# Reading a minibinder interface on Cas2

A leucine ends the chain of Cas2, the CRISPR-associated endoribonuclease from Rhodococcus, offering a binder both a greasy side chain and exposed backbone. It closes a largely hydrophobic tail, which formed the binding site together with an acidic helix, a short loop and neighboring strands.

Target sequence: MTYAIAMYDIASNRRRARVSDLLLDFGPRVQQSVFELDVTHDRDLETLRSNIANLIDLSEDQVRLYQLPPATRPIILGSHTLQERIPYLIL

Starting binder, a 90-residue miniprotein: SRRRRQLRKEIERLFAEAQADQKRYHAAKAKRPPDERAMARLKRSMARKMHRALPAVQEMLADPKLGPLMRQVWRKYLEVAHANIATVEA

Modelled complex:
Amino acid sequence: MTYAIAMYDIASNRRRARVSDLLLDFGPRVQQSVFELDVTHDRDLETLRSNIANLIDLSEDQVRLYQLPPATRPIILGSHTLQERIPYLIL
Amino acid sequence: SRRRRQLRKEIERLFAEAQADQKRYHAAKAKRPPDERAMARLKRSMARKMHRALPAVQEMLADPKLGPLMRQVWRKYLEVAHANIATVEA
Repeated sequence: MTYAIAMYDIASNRRRARVSDLLLDFGPRVQQSVFELDVTHDRDLETLRSNIANLIDLSEDQVRLYQLPPATRPIILGSHTLQERIPYLIL
Repeated sequence: SRRRRQLRKEIERLFAEAQADQKRYHAAKAKRPPDERAMARLKRSMARKMHRALPAVQEMLADPKLGPLMRQVWRKYLEVAHANIATVEA
């Protein structure tokens, strides 16, 4: 299984929401503008690139996609990952 | 992916509503005397929302095209829903 990181700086709230909604089909948001993505095939990454390009304003916005080596694991310092931000509903 | 997005939004909505119920529950409990009728109503409301979310989370996890990162996310939602149902209905 191959993973990627997407990082973005998008000026419009509307465009930002559309990009984040697209990325949620591929993986979780791990920081405010950072996603970890499942990328199982090269075509998945190219499809993602193409869809992002259609959603952003190339003159105002930037998105960086980094494909990671297989079996990469993060070193996490500080507070919980985004998955730990799931509502914890114990009375 | 249209179905996955639909399921995600439904699950997120139900969890957000349950979280709002939880906040109201604690506000009712903080009253002097505690508003026991509101507390009971809000516990039932939370339970209903968690029970409604379970089939959607299970359908999400049953999708063979779901990648491992998102599968891990929805397994956590499942754990939280089960834990909250057990606590609220105990």

Nothing here was measured: the structures were predicted, and every effect rests on a computed assessment of the modelled interface.

At the start, the binder's three helices surrounded target tail residues L89 to L91. Binder R8 paired with target D21, while binder L69 lay against target Y3, P28 and E36 to D38. Each design was built from, and compared with, the best one so far, called the reference. All replacements were in the binder.

## Helix 3, from the target's short loop to its tail

M70L was predicted to be advantageous. Methionine had rested on target G27 and P28, whereas leucine lay against F26 and G27 and formed a backbone hydrogen bond with D38. The shorter, branched side chain may have seated the start of helix 3 more snugly. This design became the reference.

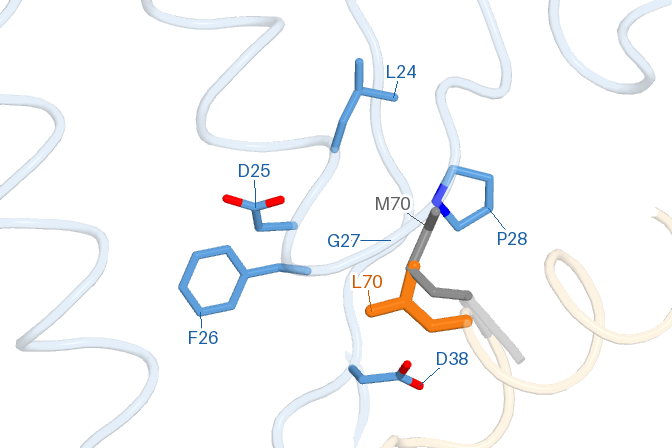
M70L near target F26, G27, P28 and D38, with the old side chain gray, the new one orange and target residues blue. Each close-up shows one of several predicted models, with close polar atoms joined by dashes; the discussion ignores those that don't recur across predictions.

K76H was predicted to be tolerated, with no real change. Histidine leaned on target I86 as lysine had, suggesting that either a carbon chain or a ring could cover that hydrophobic surface. The reference kept lysine.

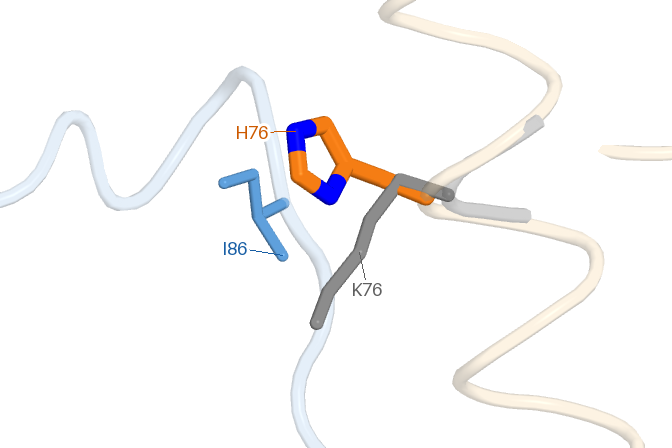
K76H beside target I86.

With T87V, the modelled interaction stayed about the same. Threonine in helix 3 had lain against target L91, but the similarly sized valine only grazed it. Swapping a hydroxyl for a methyl brought no closer packing and was not retained.

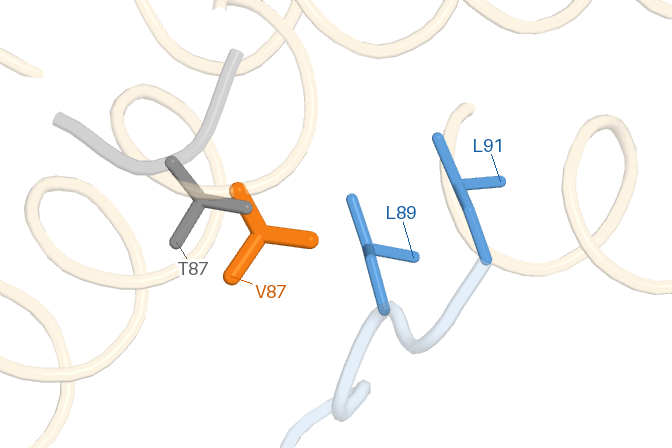
T87V near target L89 and L91.

N84M was likewise computed to be neutral. In this reference, asparagine only brushed target I90 and L91, while methionine reached L89 and L91, and binder A18 and H26 gained contacts with the tail. The added contacts did not translate into a predicted benefit, so asparagine stayed.

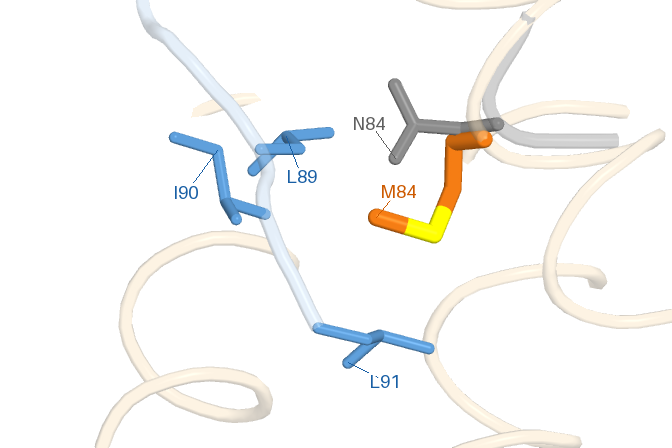
N84M alongside target L89, I90 and L91.

Together, L70I and Y77Q were predicted to boost binding. Isoleucine kept leucine's contacts and added target D25. Tyrosine had skimmed target P87, and glutamine made no lasting contact. Elsewhere, binder A18 met target L89, and binder H26 lay against L91 and hydrogen-bonded to the I90 backbone. This design alone could not apportion the credit, and both replacements entered the reference.

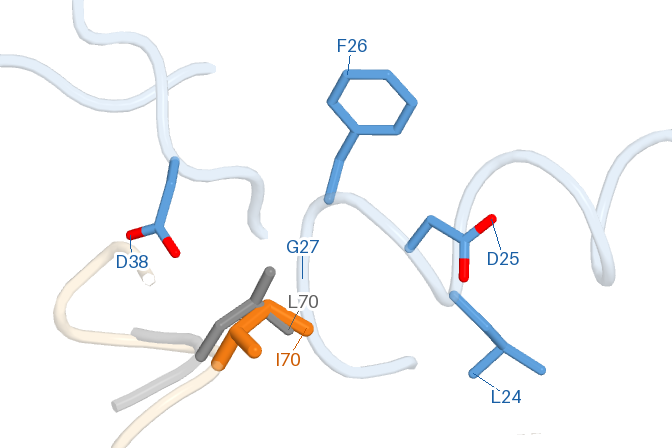
L70I near target D25, F26, G27 and D38.

## Around the target's tail and strand edge

The modelled interaction got weaker with F15H and G67K. In helix 1, phenylalanine had covered target P87, while histidine met I86 instead. In the loop before helix 3, glycine had hardly reached target D38, whereas lysine touched F26, hydrogen-bonded to the D38 backbone and formed a salt bridge with D44. However, binder P68 lost target M1 and Y3, and binder R5 lost its salt bridge to D25. Either a more polar ring or a less flexible loop could have been responsible, and both replacements were dropped.

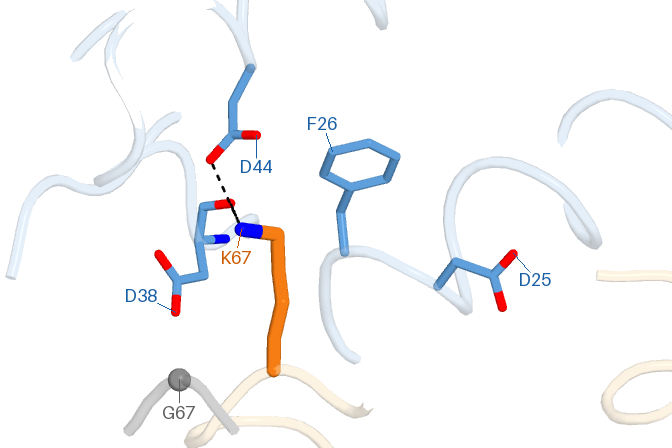
G67K among target D25, F26, D38 and D44.

Q77Y, a return to tyrosine, was predicted to be severely damaging. Unlike glutamine, the ring touched target I86, but the contact of binder A18 with L89 disappeared, as did the hydrogen bonds from binder H26 to I90 and binder K76 to Y88. The bulky ring probably pushed the tail out of a better arrangement. Glutamine was kept, and this single replacement pointed to Y77Q as a source of the earlier gain.

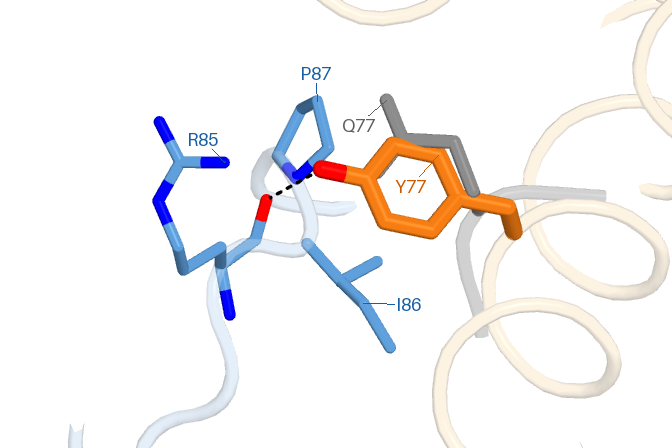
Q77Y beside target R85, I86 and P87.

Y25Q was computed to be unfavorable. Tyrosine in helix 1 had supported target L91, while glutamine found no stable partner. The binding pose shifted, binder A18 and Q22 left L89, and the H26 hydrogen bond to I90 was lost. The aromatic face seemed to form a wall that held the terminal leucine in place, and it remained in the reference.

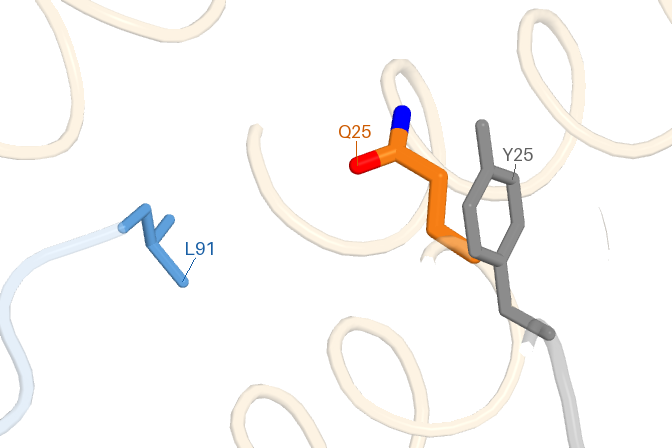
Y25Q next to target L91.

Q22E left predicted binding essentially unchanged. Like glutamine, glutamate in helix 1 lay along target L89 and hydrogen-bonded to the I90 backbone. Both have the same reach and an oxygen able to accept a hydrogen bond, which may explain why the charge mattered little. It was not adopted.

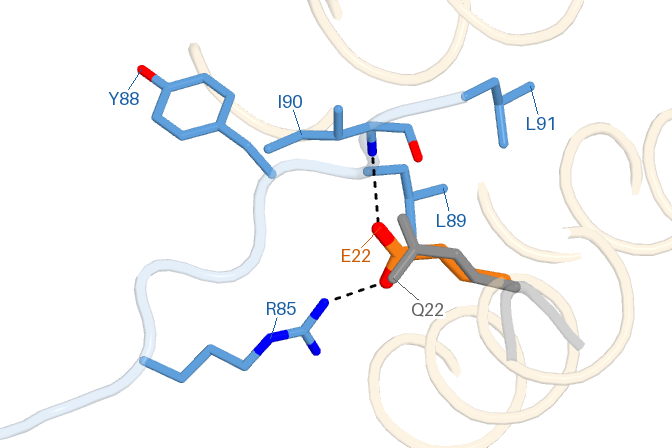
Q22E near target Y88, L89, I90 and L91.

Q22Y was also predicted to be tolerated without a gain. Tyrosine preserved the hydrogen bond to I90 and spread across target L89 to L91. Binder Q19 and M50 gained tail contacts while A18 and M46 lost theirs, so the larger ring apparently redistributed the packing without improving it. Glutamine stayed.

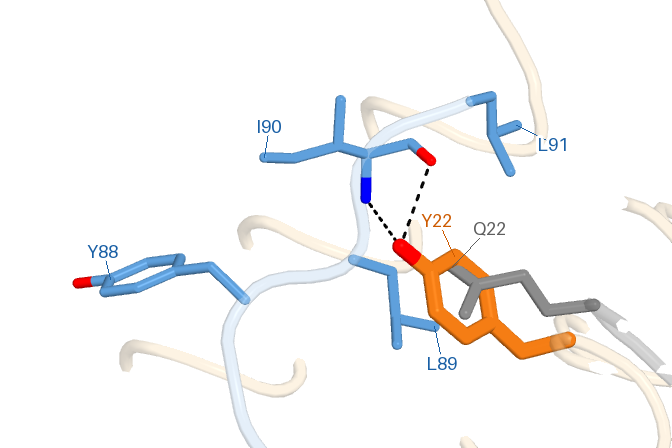
Q22Y against target L89, I90 and L91.

## The acidic patch and the rim of the interface

R8E with L69E was computed to be highly unfavorable, and the model could no longer place the binder reliably. Arginine in helix 1 had formed salt bridges with target D21 and D25 and rested on L24. Leucine in helix 3 had nestled among Y3, P28 and E36 to D38. Each glutamate presumably brought negative charge close to acidic target residues, and one also removed a hydrophobic anchor. Their effects could not be separated, and neither was kept.

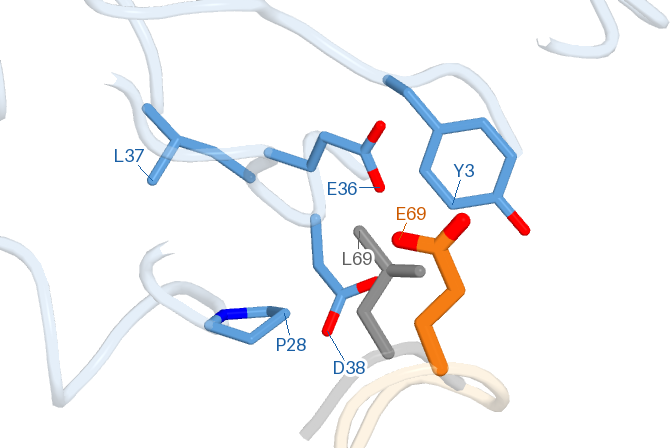
L69E, laid onto the earlier design's pose, with target Y3, P28, E36, L37 and D38.

E79R made no appreciable difference to the modelled interaction. Glutamate in helix 3 had only skirted target Y88, and arginine held no contact, although binder K76 lost its hydrogen bond to Y88. The position seemed too peripheral for a charge reversal to matter, and the reference stood.

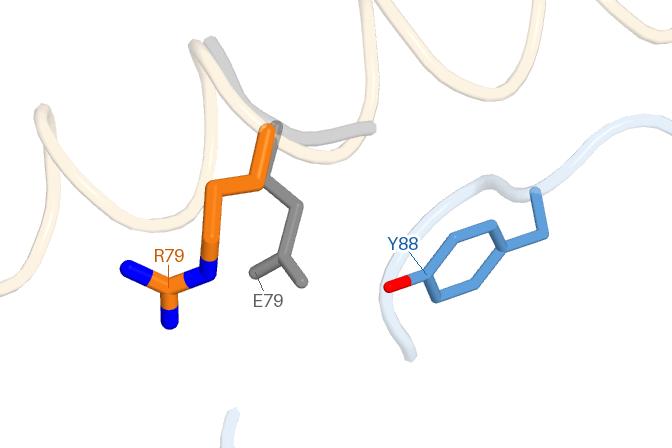
E79R near target Y88.

K29Y was predicted to be tolerated, scarcely moving the result. Lysine in helix 1 had hydrogen-bonded to the backbone of target L91. Tyrosine did not engage the target, and binder H26 lost its contact with L91. These interactions at the tail's tip appeared dispensable, but the replacement offered no reason to keep it.

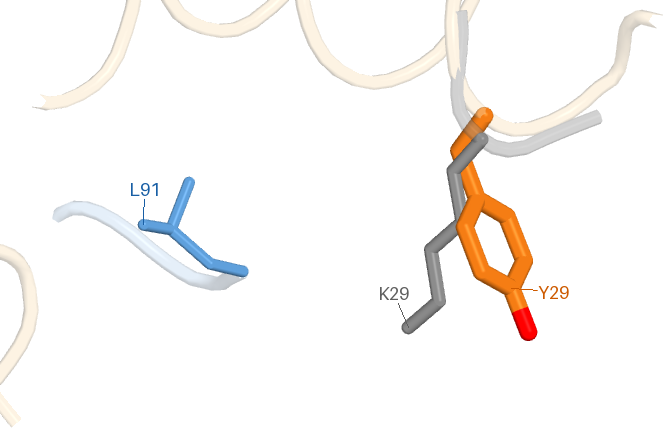
K29Y by target L91.

For A18T, the computed effect was negligible. Alanine and threonine in helix 1 both touched target L89, suggesting room for a slightly larger side chain but no reward for this one. Alanine remained.

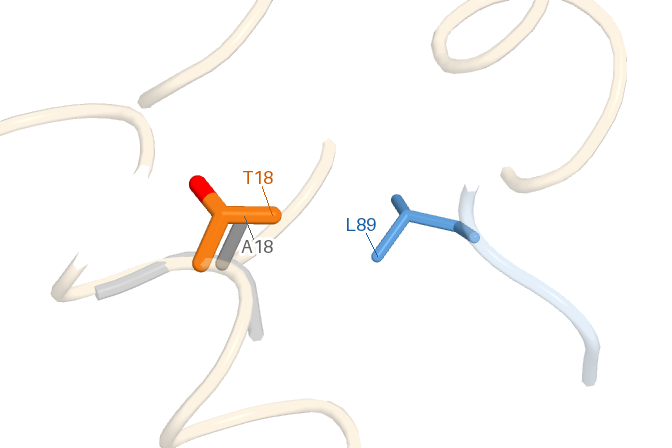
A18T beside target L89.

R5F and Q22V together were predicted to diminish binding sharply. Arginine in helix 1 had formed salt bridges with target D21 and D25, whereas phenylalanine merely lay against D21. Valine touched Y88 and L89, but its side chain could not supply glutamine's hydrogen bond to I90, and binder H26 also let go of the tail. Polar interactions were thus lost in both regions, and either loss could have dominated. The pair was discarded.

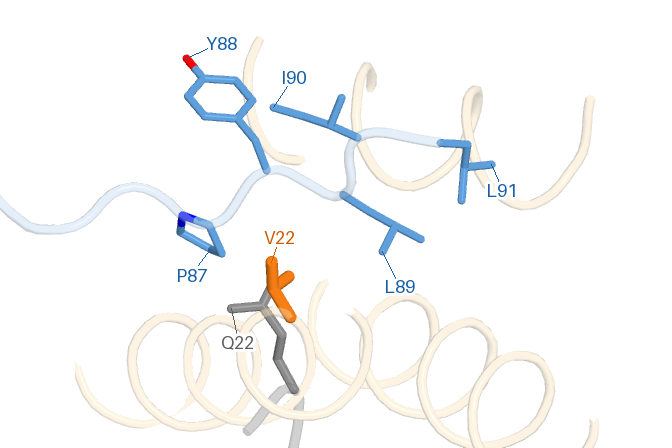
Q22V near target Y88, L89 and I90.

The modelled interaction got stronger with I70L. Leucine kept the contacts with target F26 and G27 and the backbone hydrogen bond to D38, giving up only D25. The contacts did not explain the gain, though leucine generally suits helices better than the β-branched isoleucine. This design became the reference, and it implied that Y77Q had helped earlier despite L70I.

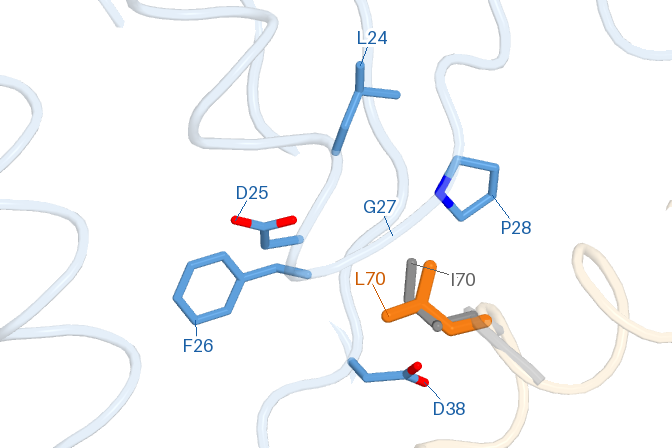
I70L near target D25, F26, G27 and D38.

Combining R8K and K43M was predicted to be very damaging. Lysine at position 8 lost arginine's bonds to target D21 and D25 and barely reached L24. Methionine in helix 2 touched L91 as K43 had. Binder R5 and K9 also lost their salt bridges to D21, and L70 lost its hydrogen bond to D38. This suggested that arginine's broad guanidinium group organized the patch in a way lysine could not, though K43M may have contributed. Neither was retained.

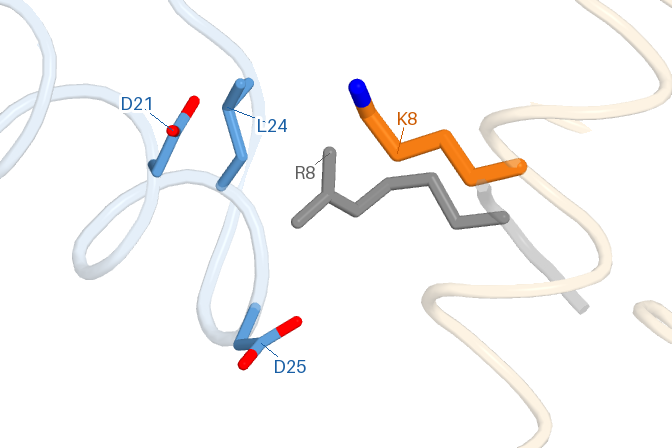
R8K facing target D21, L24 and D25.

## The whole interface

The best design overall carried just M70L and Y77Q. It was predicted to bind far better than the starting binder, with a confidently modelled interface.

Final sequence: SRRRRQLRKEIERLFAEAQADQKRYHAAKAKRPPDERAMARLKRSMARKMHRALPAVQEMLADPKLGPLLRQVWRKQLEVAHANIATVEA

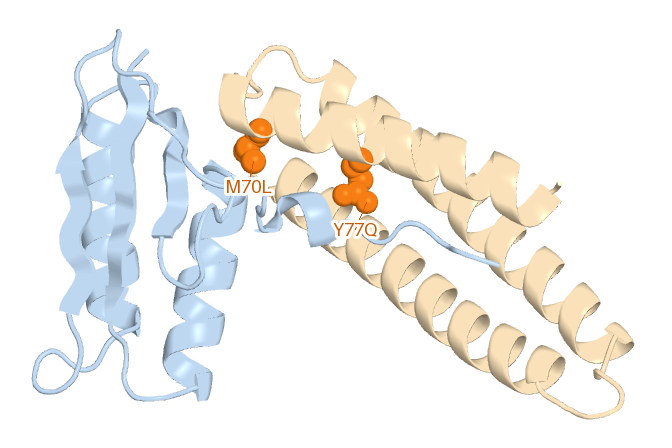
The final complex, with the target pale blue, the binder pale orange and the side chains that differ from the start as orange spheres.

At the target's tail, the predictions favored hydrophobic walls around L89 and L91, including an aromatic residue at binder position 25. Position 22 accepted glutamine, glutamate or tyrosine, all of which hydrogen-bonded to the I90 backbone. At position 77, glutamine was strongly preferred to tyrosine, even though it made no lasting contact.

Against target D21 and D25, the predictions favored keeping arginines at binder positions 5 and 8, although these were only replaced in combination with other changes. Beside target F26 to P28 and D38, they favored retaining L69, also never tested alone, and preferred leucine to methionine or isoleucine at position 70.

The replacements tried at positions 18, 29, 76, 79, 84 and 87 made little computed difference. The predictions argued against acidic side chains facing the target's acidic patches, a bulky ring at position 77, and the loss of the ring supporting the terminal leucine.